Interviewer: The target is the bacterial hydrogenase maturation factor HypA: MHEMSLASALMEEIDRISRQNNILRIDEVELRIGVLKQVVPQVMEEAFRAVSLGTLAEGAILRQVEIGARALCEDCGMEFVPAPDDFLCPVCGKFSRNLLEGDEILLGSLTCVT

The starting binder is: NEEKDERILGGVREMREEALSDPDLREPIKIWLKWMLEWVIKEGEARGISKEAKEELIEMIEELIELIEELEEED

Here is the predicted structure of the unmutated complex.
Amino acid sequence: MHEMSLASALMEEIDRISRQNNILRIDEVELRIGVLKQVVPQVMEEAFRAVSLGTLAEGAILRQVEIGARALCEDCGMEFVPAPDDFLCPVCGKFSRNLLEGDEILLGSLTCVT
Amino acid sequence: NEEKDERILGGVREMREEALSDPDLREPIKIWLKWMLEWVIKEGEARGISKEAKEELIEMIEELIELIEELEEED
């Protein structure tokens, strides 16, 4: 399951940061998710709850923040906001594959007890 | 409408050409195609895509995703 793999990777990152900073407990995790990752929030929350059982992040709130898509037209240099039905440059009408934002998944912040 | 149908269909055809010619674009294009597929299935007709174009888009997108995944497995 896509969300389970993402949750596992997130938990590994949380573990690494927690050991480096002597964190005792995680109360909230901010996860920033690009719209093109197509994460289903309820499924992601359930996946994170499962992978965090028995860890310092058990019971933590997973706060998911959507990152919108932005693209750059390589032909005319215009930045635009693509959508599934409007992904061509509004000036030249060509598909752009140069995504500036929207294809990332990032750990934003941790609310923790040290 | 017919103009919107042609723009979206043309975009998918362009993505196919790029994915075949540039292996580095395959993962980005696959991500984009999955985003389009969900939208076409759920909202396409309400947003002005004809029923005929919807059926064609779903088939083209699914076939292209499968083609990309097959190419990735051969590597």

Designer: Every structure and every effect on binding here is a computed prediction, with nothing measured.

Interviewer: With serine in place of the binder's Glu14 and glutamate in place of Met15, is binding tightened or loosened?

Designer: Loosened, the predictions say. In the starting binder, Met15 on helix 1 rests against the target's Phe87 and Phe95, while Glu14 only grazes Phe95. The variant has no reliable placement, plausibly because a charge suits those rings poorly. The starting design remains the incumbent.

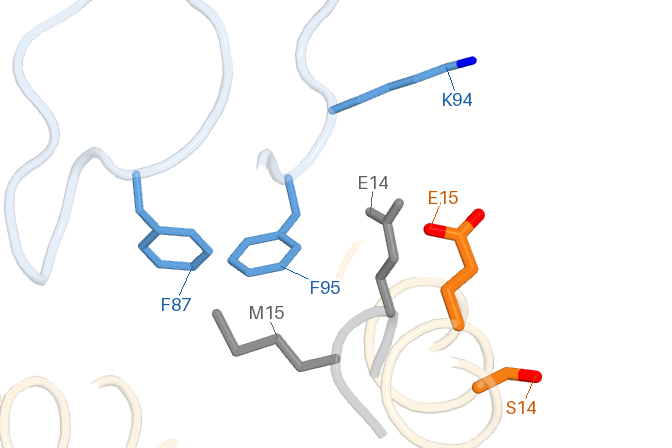
Glutamate for Met15 and serine for Glu14, overlaid on the earlier pose near target Phe87 and Phe95, with old side chains gray, new ones orange and target residues blue. These views use one predicted model apiece and draw its polar contacts as dashes; a bond that most other predictions lack is treated as absent in the text.

Interviewer: Tell me if glutamate in place of Lys34, with alanine in place of Glu38, compromises binding.

Designer: No, predicted binding is intact, though no better, so the incumbent stays. Position 34, on helix 2, hydrogen-bonds to the target's Gln38 through backbone, which probably explains why reversing its charge is tolerated. Position 38 merely brushes Gln38 either way.

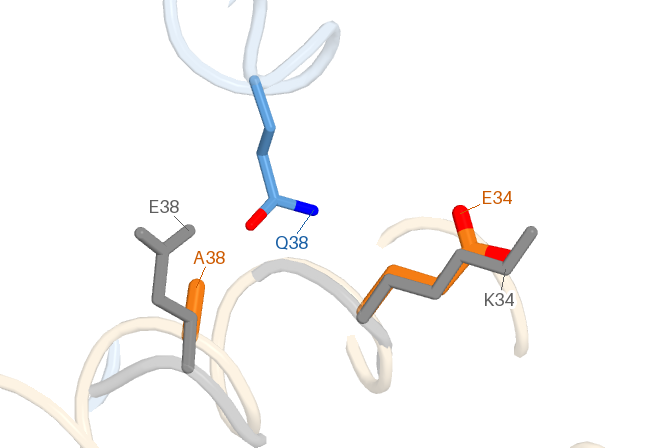
Glutamate for Lys34 and alanine for Glu38, beside target Gln38.

Interviewer: How should leucine in place of Ile8, with lysine in place of Ile31, rank against the incumbent?

Designer: Level in modelled binding, so neither is kept. Position 8 still leans on the target's Asp85. Position 31 trades hydrophobic contact with the target's Leu36 for a salt bridge to Asp103, perhaps an even exchange.

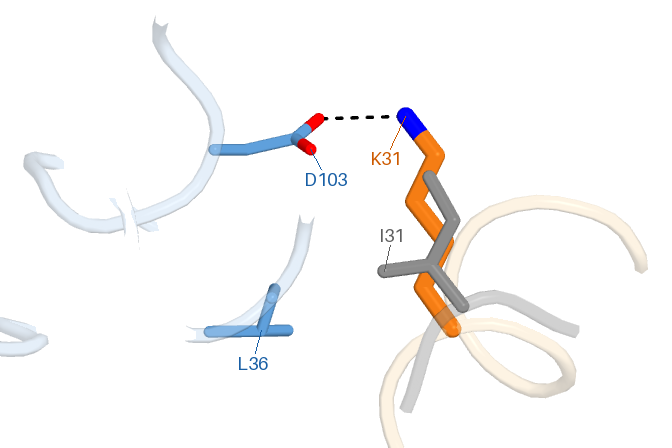
Lysine for Ile31, with target Leu36 and Asp103.

Interviewer: With tyrosine in place of Arg7 and serine in place of Met15, is binding tighter or looser?

Designer: Looser, as computed, with no dependable pose. Arg7 had a salt bridge to the target's Asp86, which tyrosine cannot make, and serine is small and polar for methionine's aromatic neighbours. Both designs replacing Met15 fall behind, suggesting it matters, though neither isolates it.

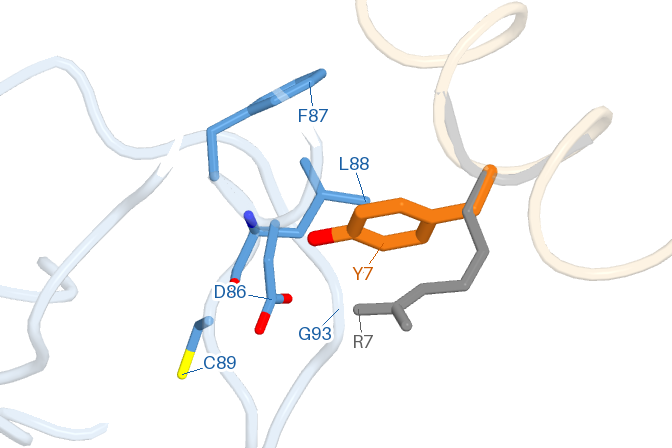
Tyrosine for Arg7, overlaid on the earlier pose near target Asp86, Phe87 and Leu88.

Interviewer: Does arginine in place of Gly11, with phenylalanine in place of Trp32, compromise binding?

Designer: It doesn't; it is predicted to strengthen it, and this becomes the incumbent. Gly11 hardly reached the target's Phe87, whereas Arg11 pairs with Asp86 and lies against Leu88. Phe32 keeps tryptophan's contacts with the target's Pro82, Phe87, Phe95 and Leu99, and adds Leu36. Elsewhere, the binder's Arg7 and Glu18 lose salt bridges, while Asp24 gains one to the target's Arg97. Either mutation could be responsible.

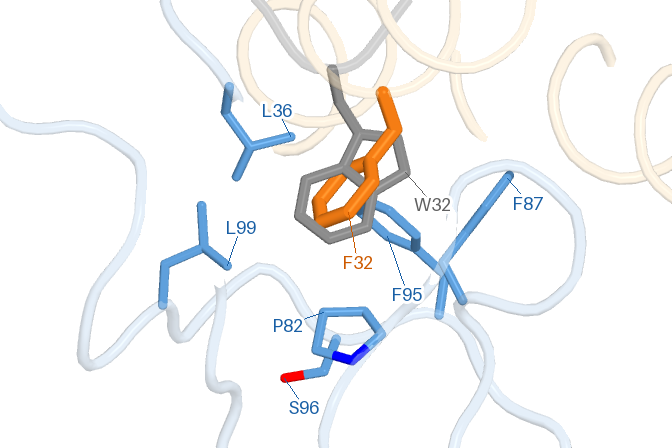
Phenylalanine for Trp32, among target Leu36, Pro82, Phe87, Phe95 and Leu99.

Interviewer: Where does tryptophan in place of Arg11, with alanine in place of Met36, rank?

Designer: Level with the incumbent in the predictions, so it isn't adopted. Trp11 gives up the salt bridge but contacts the target's Asp85 and Phe87, hydrogen-bonding to the backbone of Asp85. Ala36 loses most of methionine's contact with Phe87. Gains and losses may cancel.

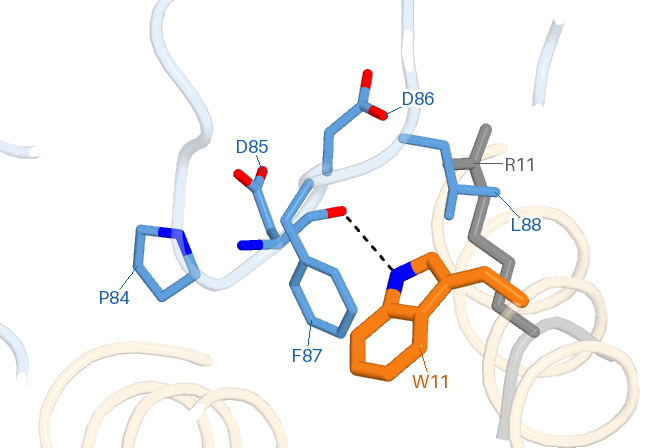
Tryptophan for Arg11, near target Asp85, Asp86, Phe87 and Leu88.

Interviewer: Do leucine in place of Glu38 and isoleucine in place of Trp39 tighten or loosen binding?

Designer: They are predicted to loosen it greatly, leaving no trustworthy pose. Trp39 had covered the target's Pro84 and Asp85. Position 38 has already tolerated alanine, so I suspect the loss of the broad ring, a good partner for proline.

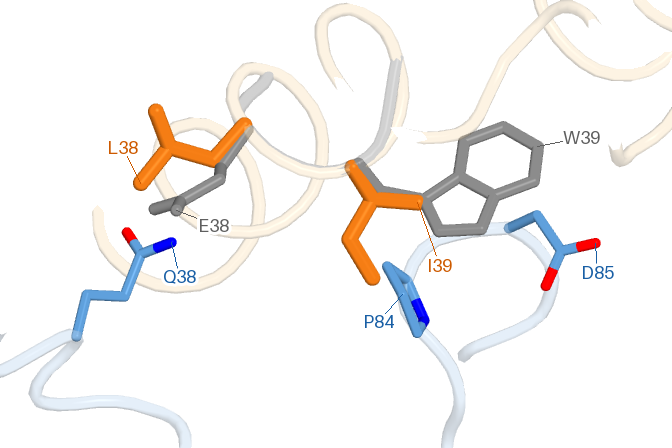
Isoleucine for Trp39 and leucine for Glu38, overlaid on the earlier pose near target Gln38, Pro84 and Asp85.

Interviewer: Tell me if arginine in place of Lys4 compromises binding.

Designer: No, computed binding is about the same. Neither side chain holds a consistent target contact here, and lysine stays.

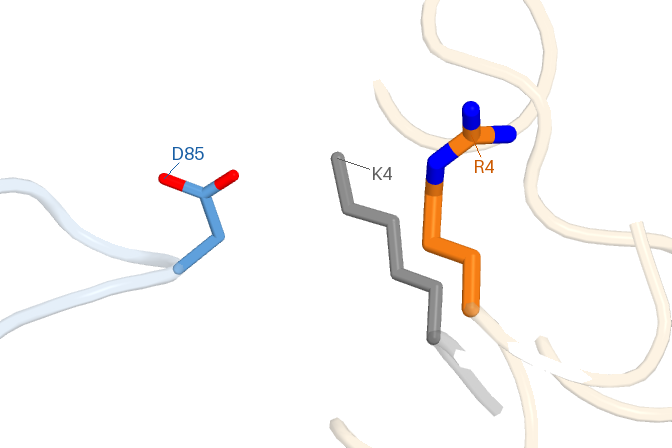
Arginine for Lys4, with target Asp85.

Interviewer: How does isoleucine in place of Phe32 rank?

Designer: Below the incumbent in predicted binding, with its placement uncertain. Phe32 sits in the hydrophobic patch around the target's Phe87 and Phe95. This mutation comes alone, so hydrophobicity seems insufficient: the patch probably wants a larger, flat ring.

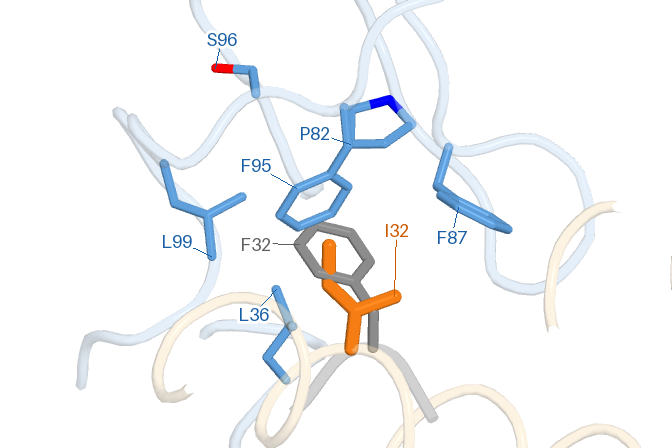
Isoleucine for Phe32, among target Pro82, Phe87, Phe95 and Leu99.

Interviewer: With leucine in place of Ile29, is binding tightened or loosened?

Designer: Tightened, by the look of the prediction, and Leu29 joins the incumbent. Both isomers lie against the target's Phe95, so the contacts don't explain the gain.

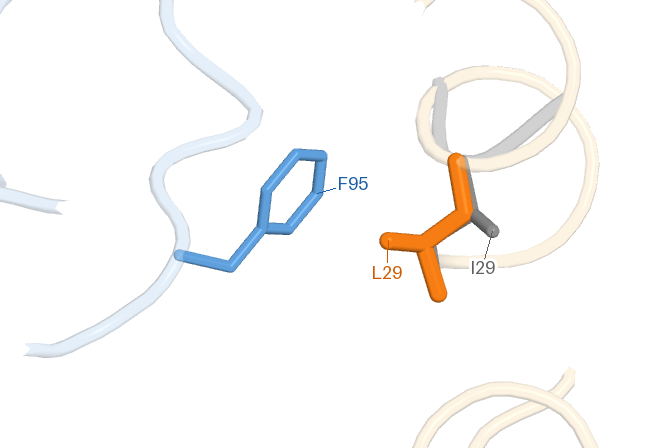
Leucine for Ile29, beside target Phe95.

Interviewer: Is binding compromised by alanine in place of Glu18 and leucine in place of Ile68?

Designer: No, it is expected to hold steady, and the incumbent stands. Position 18 loses only a faint touch on the target's Phe95. Position 68, on helix 3, has no lasting target contact with either residue.

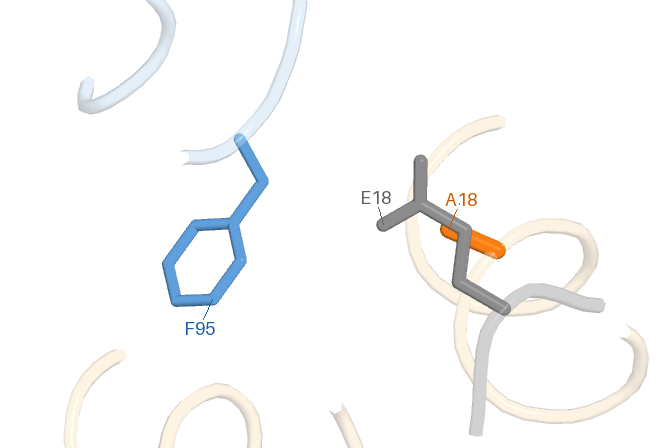
Alanine for Glu18, with target Phe95.

Interviewer: How should a design with tyrosine in place of Ile31 and tryptophan in place of Phe32 rank?

Designer: Far below the incumbent, as modelled, without a credible pose. Ile31 and Phe32 both contacted the target's Leu36. The starting design accommodated Trp32, so tyrosine, or crowding between two bulky neighbours, may be the difficulty.

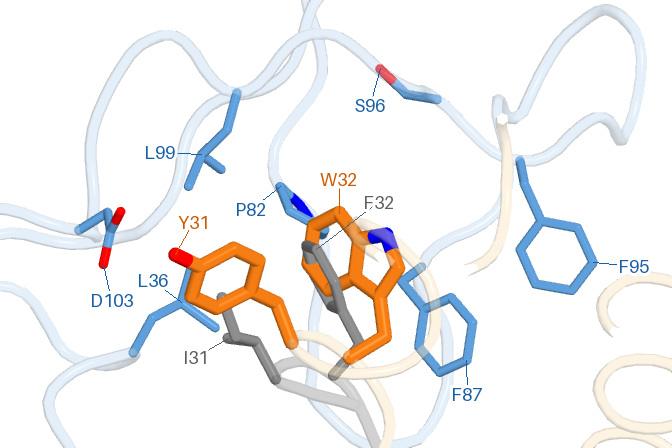
Tryptophan for Phe32 and tyrosine for Ile31, near target Leu36, Phe87, Phe95 and Asp103.

Interviewer: With threonine in place of Pro28 and arginine in place of Glu38, is binding tighter or looser?

Designer: Tighter in the predictions, and both carry forward. Thr28 keeps proline's contacts with the target's Phe95 and Arg97 and adds Leu99. Arg38 lies along the target's Gln38 and hydrogen-bonds to its backbone, where glutamate scarcely reached. Both could contribute, although the binder's Trp35 loses a backbone hydrogen bond to that glutamine.

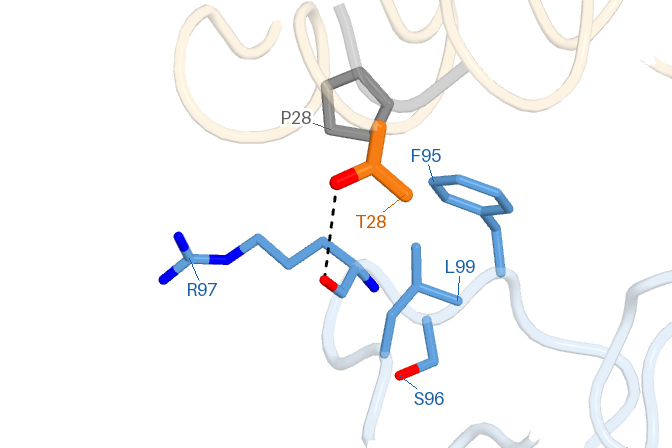
Threonine for Pro28, near target Phe95, Arg97 and Leu99.

Interviewer: Tell me if leucine in place of Ile8, with glutamine in place of Asp75, compromises binding.

Designer: It doesn't; modelled binding strengthens, giving a new incumbent. Ile8 by now only skims the target's Asp85, and leucine settles against it. Position 75 has no stable target contact either way. That points to Leu8, but it brought no net gain alongside Lys31, so any benefit may depend on context.

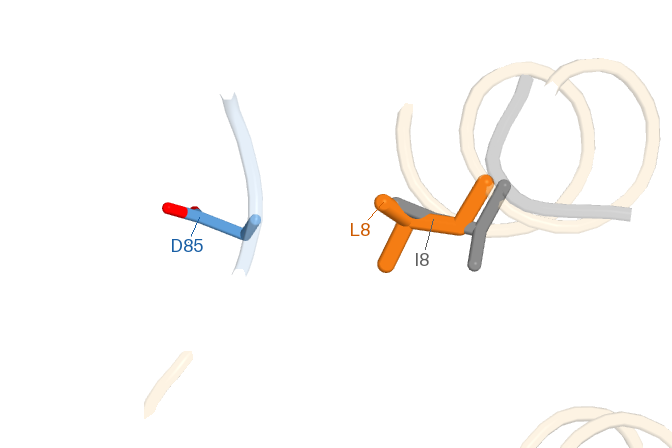
Leucine for Ile8, beside target Asp85.

Interviewer: Where does valine in place of Thr28, with glutamine in place of Met36, rank?

Designer: Below the incumbent in computed binding. Position 28 loses the target's Leu99. Gln36 keeps contact with the target's Phe87 and adds a hydrogen bond to the backbone of Pro84, while the binder's Lys4 and Arg11 lose contacts. Burying a polar amide may cost more than that bond repays, but the two mutations can't be separated.

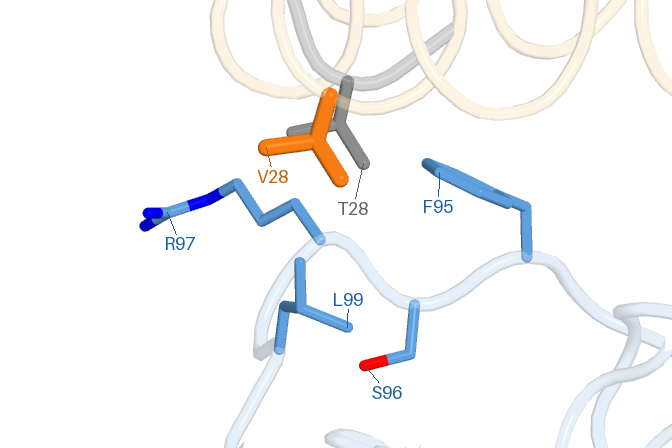
Valine for Thr28, near target Phe95, Arg97 and Leu99.

Interviewer: Do tyrosine in place of Lys4 and lysine in place of Glu70 tighten or loosen binding?

Designer: Seemingly neither, going by the prediction, so both are dropped. Position 4 swaps its salt bridge with the target's Asp85 for a hydrogen bond. Position 70 stays off the interface.

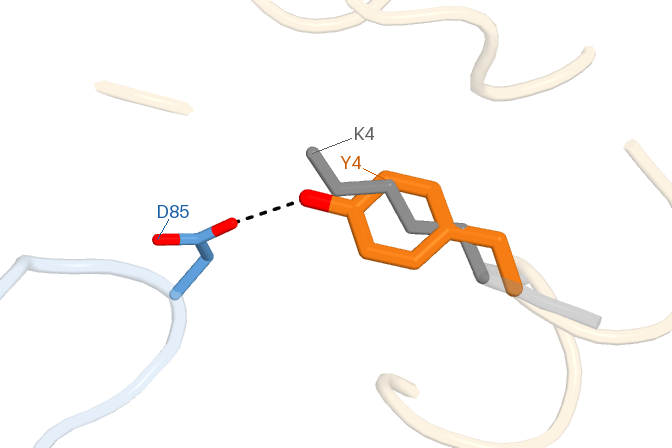
Tyrosine for Lys4, beside target Asp85.

Interviewer: Does glutamine in place of Glu56 compromise binding?

Designer: No, predicted binding is much the same, and the incumbent holds. This helix 3 position doesn't engage the target. The binder's Lys4 loses its salt bridge, which again seems dispensable.

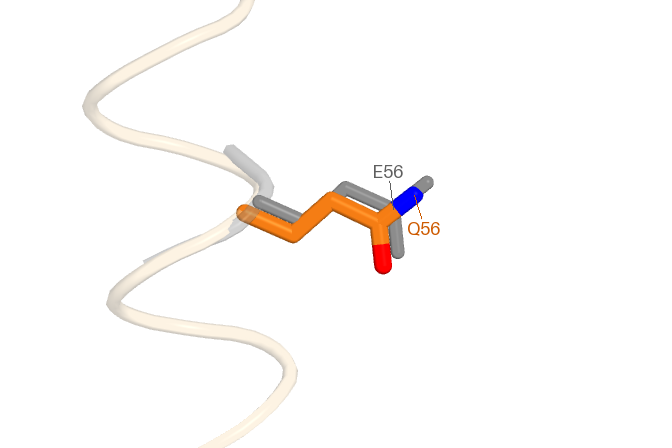
Glutamine for Glu56, with no target residue close enough to draw.

Interviewer: Which design is best overall?

Designer: The one carrying Leu8, Arg11, Thr28, Leu29, Phe32, Arg38 and Gln75. It is predicted to bind far better than the start, with a confidently modelled interface: NEEKDERLLGRVREMREEALSDPDLRETLKIFLKWMLRWVIKEGEARGISKEAKEELIEMIEELIELIEELEEEQ

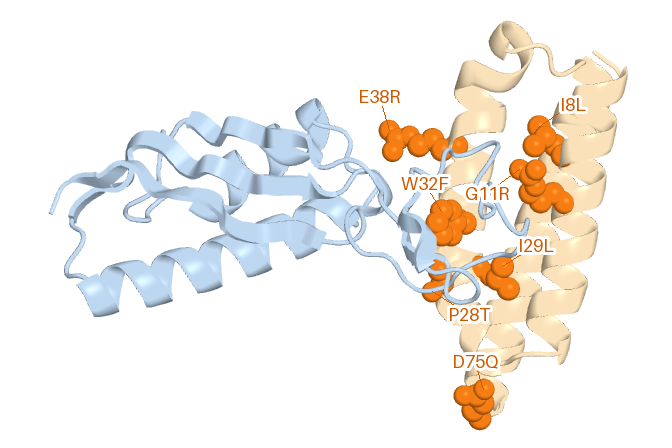
The final complex, with the target pale blue, the binder pale orange and side chains that differ from the start as orange spheres.

Interviewer: What does this target want from a binder?

Designer: The predictions favor a largely hydrophobic helix 2. Phe32 fills the patch formed by the target's Pro82, Phe87, Phe95 and Leu99, and Trp39 covers its Pro84 and Asp85. The binder's Trp35, never varied, spans the target's Leu36 and Pro84. Leucine is preferred to isoleucine at 29, and Thr28 with Arg38 is favored as a pair.

On helix 1, they favor Met15 against the target's Phe87, probably a large side chain at 11, and perhaps leucine at 8. Position 4 and the helix 3 sites tried are tolerant. They argue against isoleucine at 32 and, less certainly because the mutations came in pairs, against polar residues at 15, losing the ring at 39, Tyr31 beside Trp32, and Val28 with Gln36.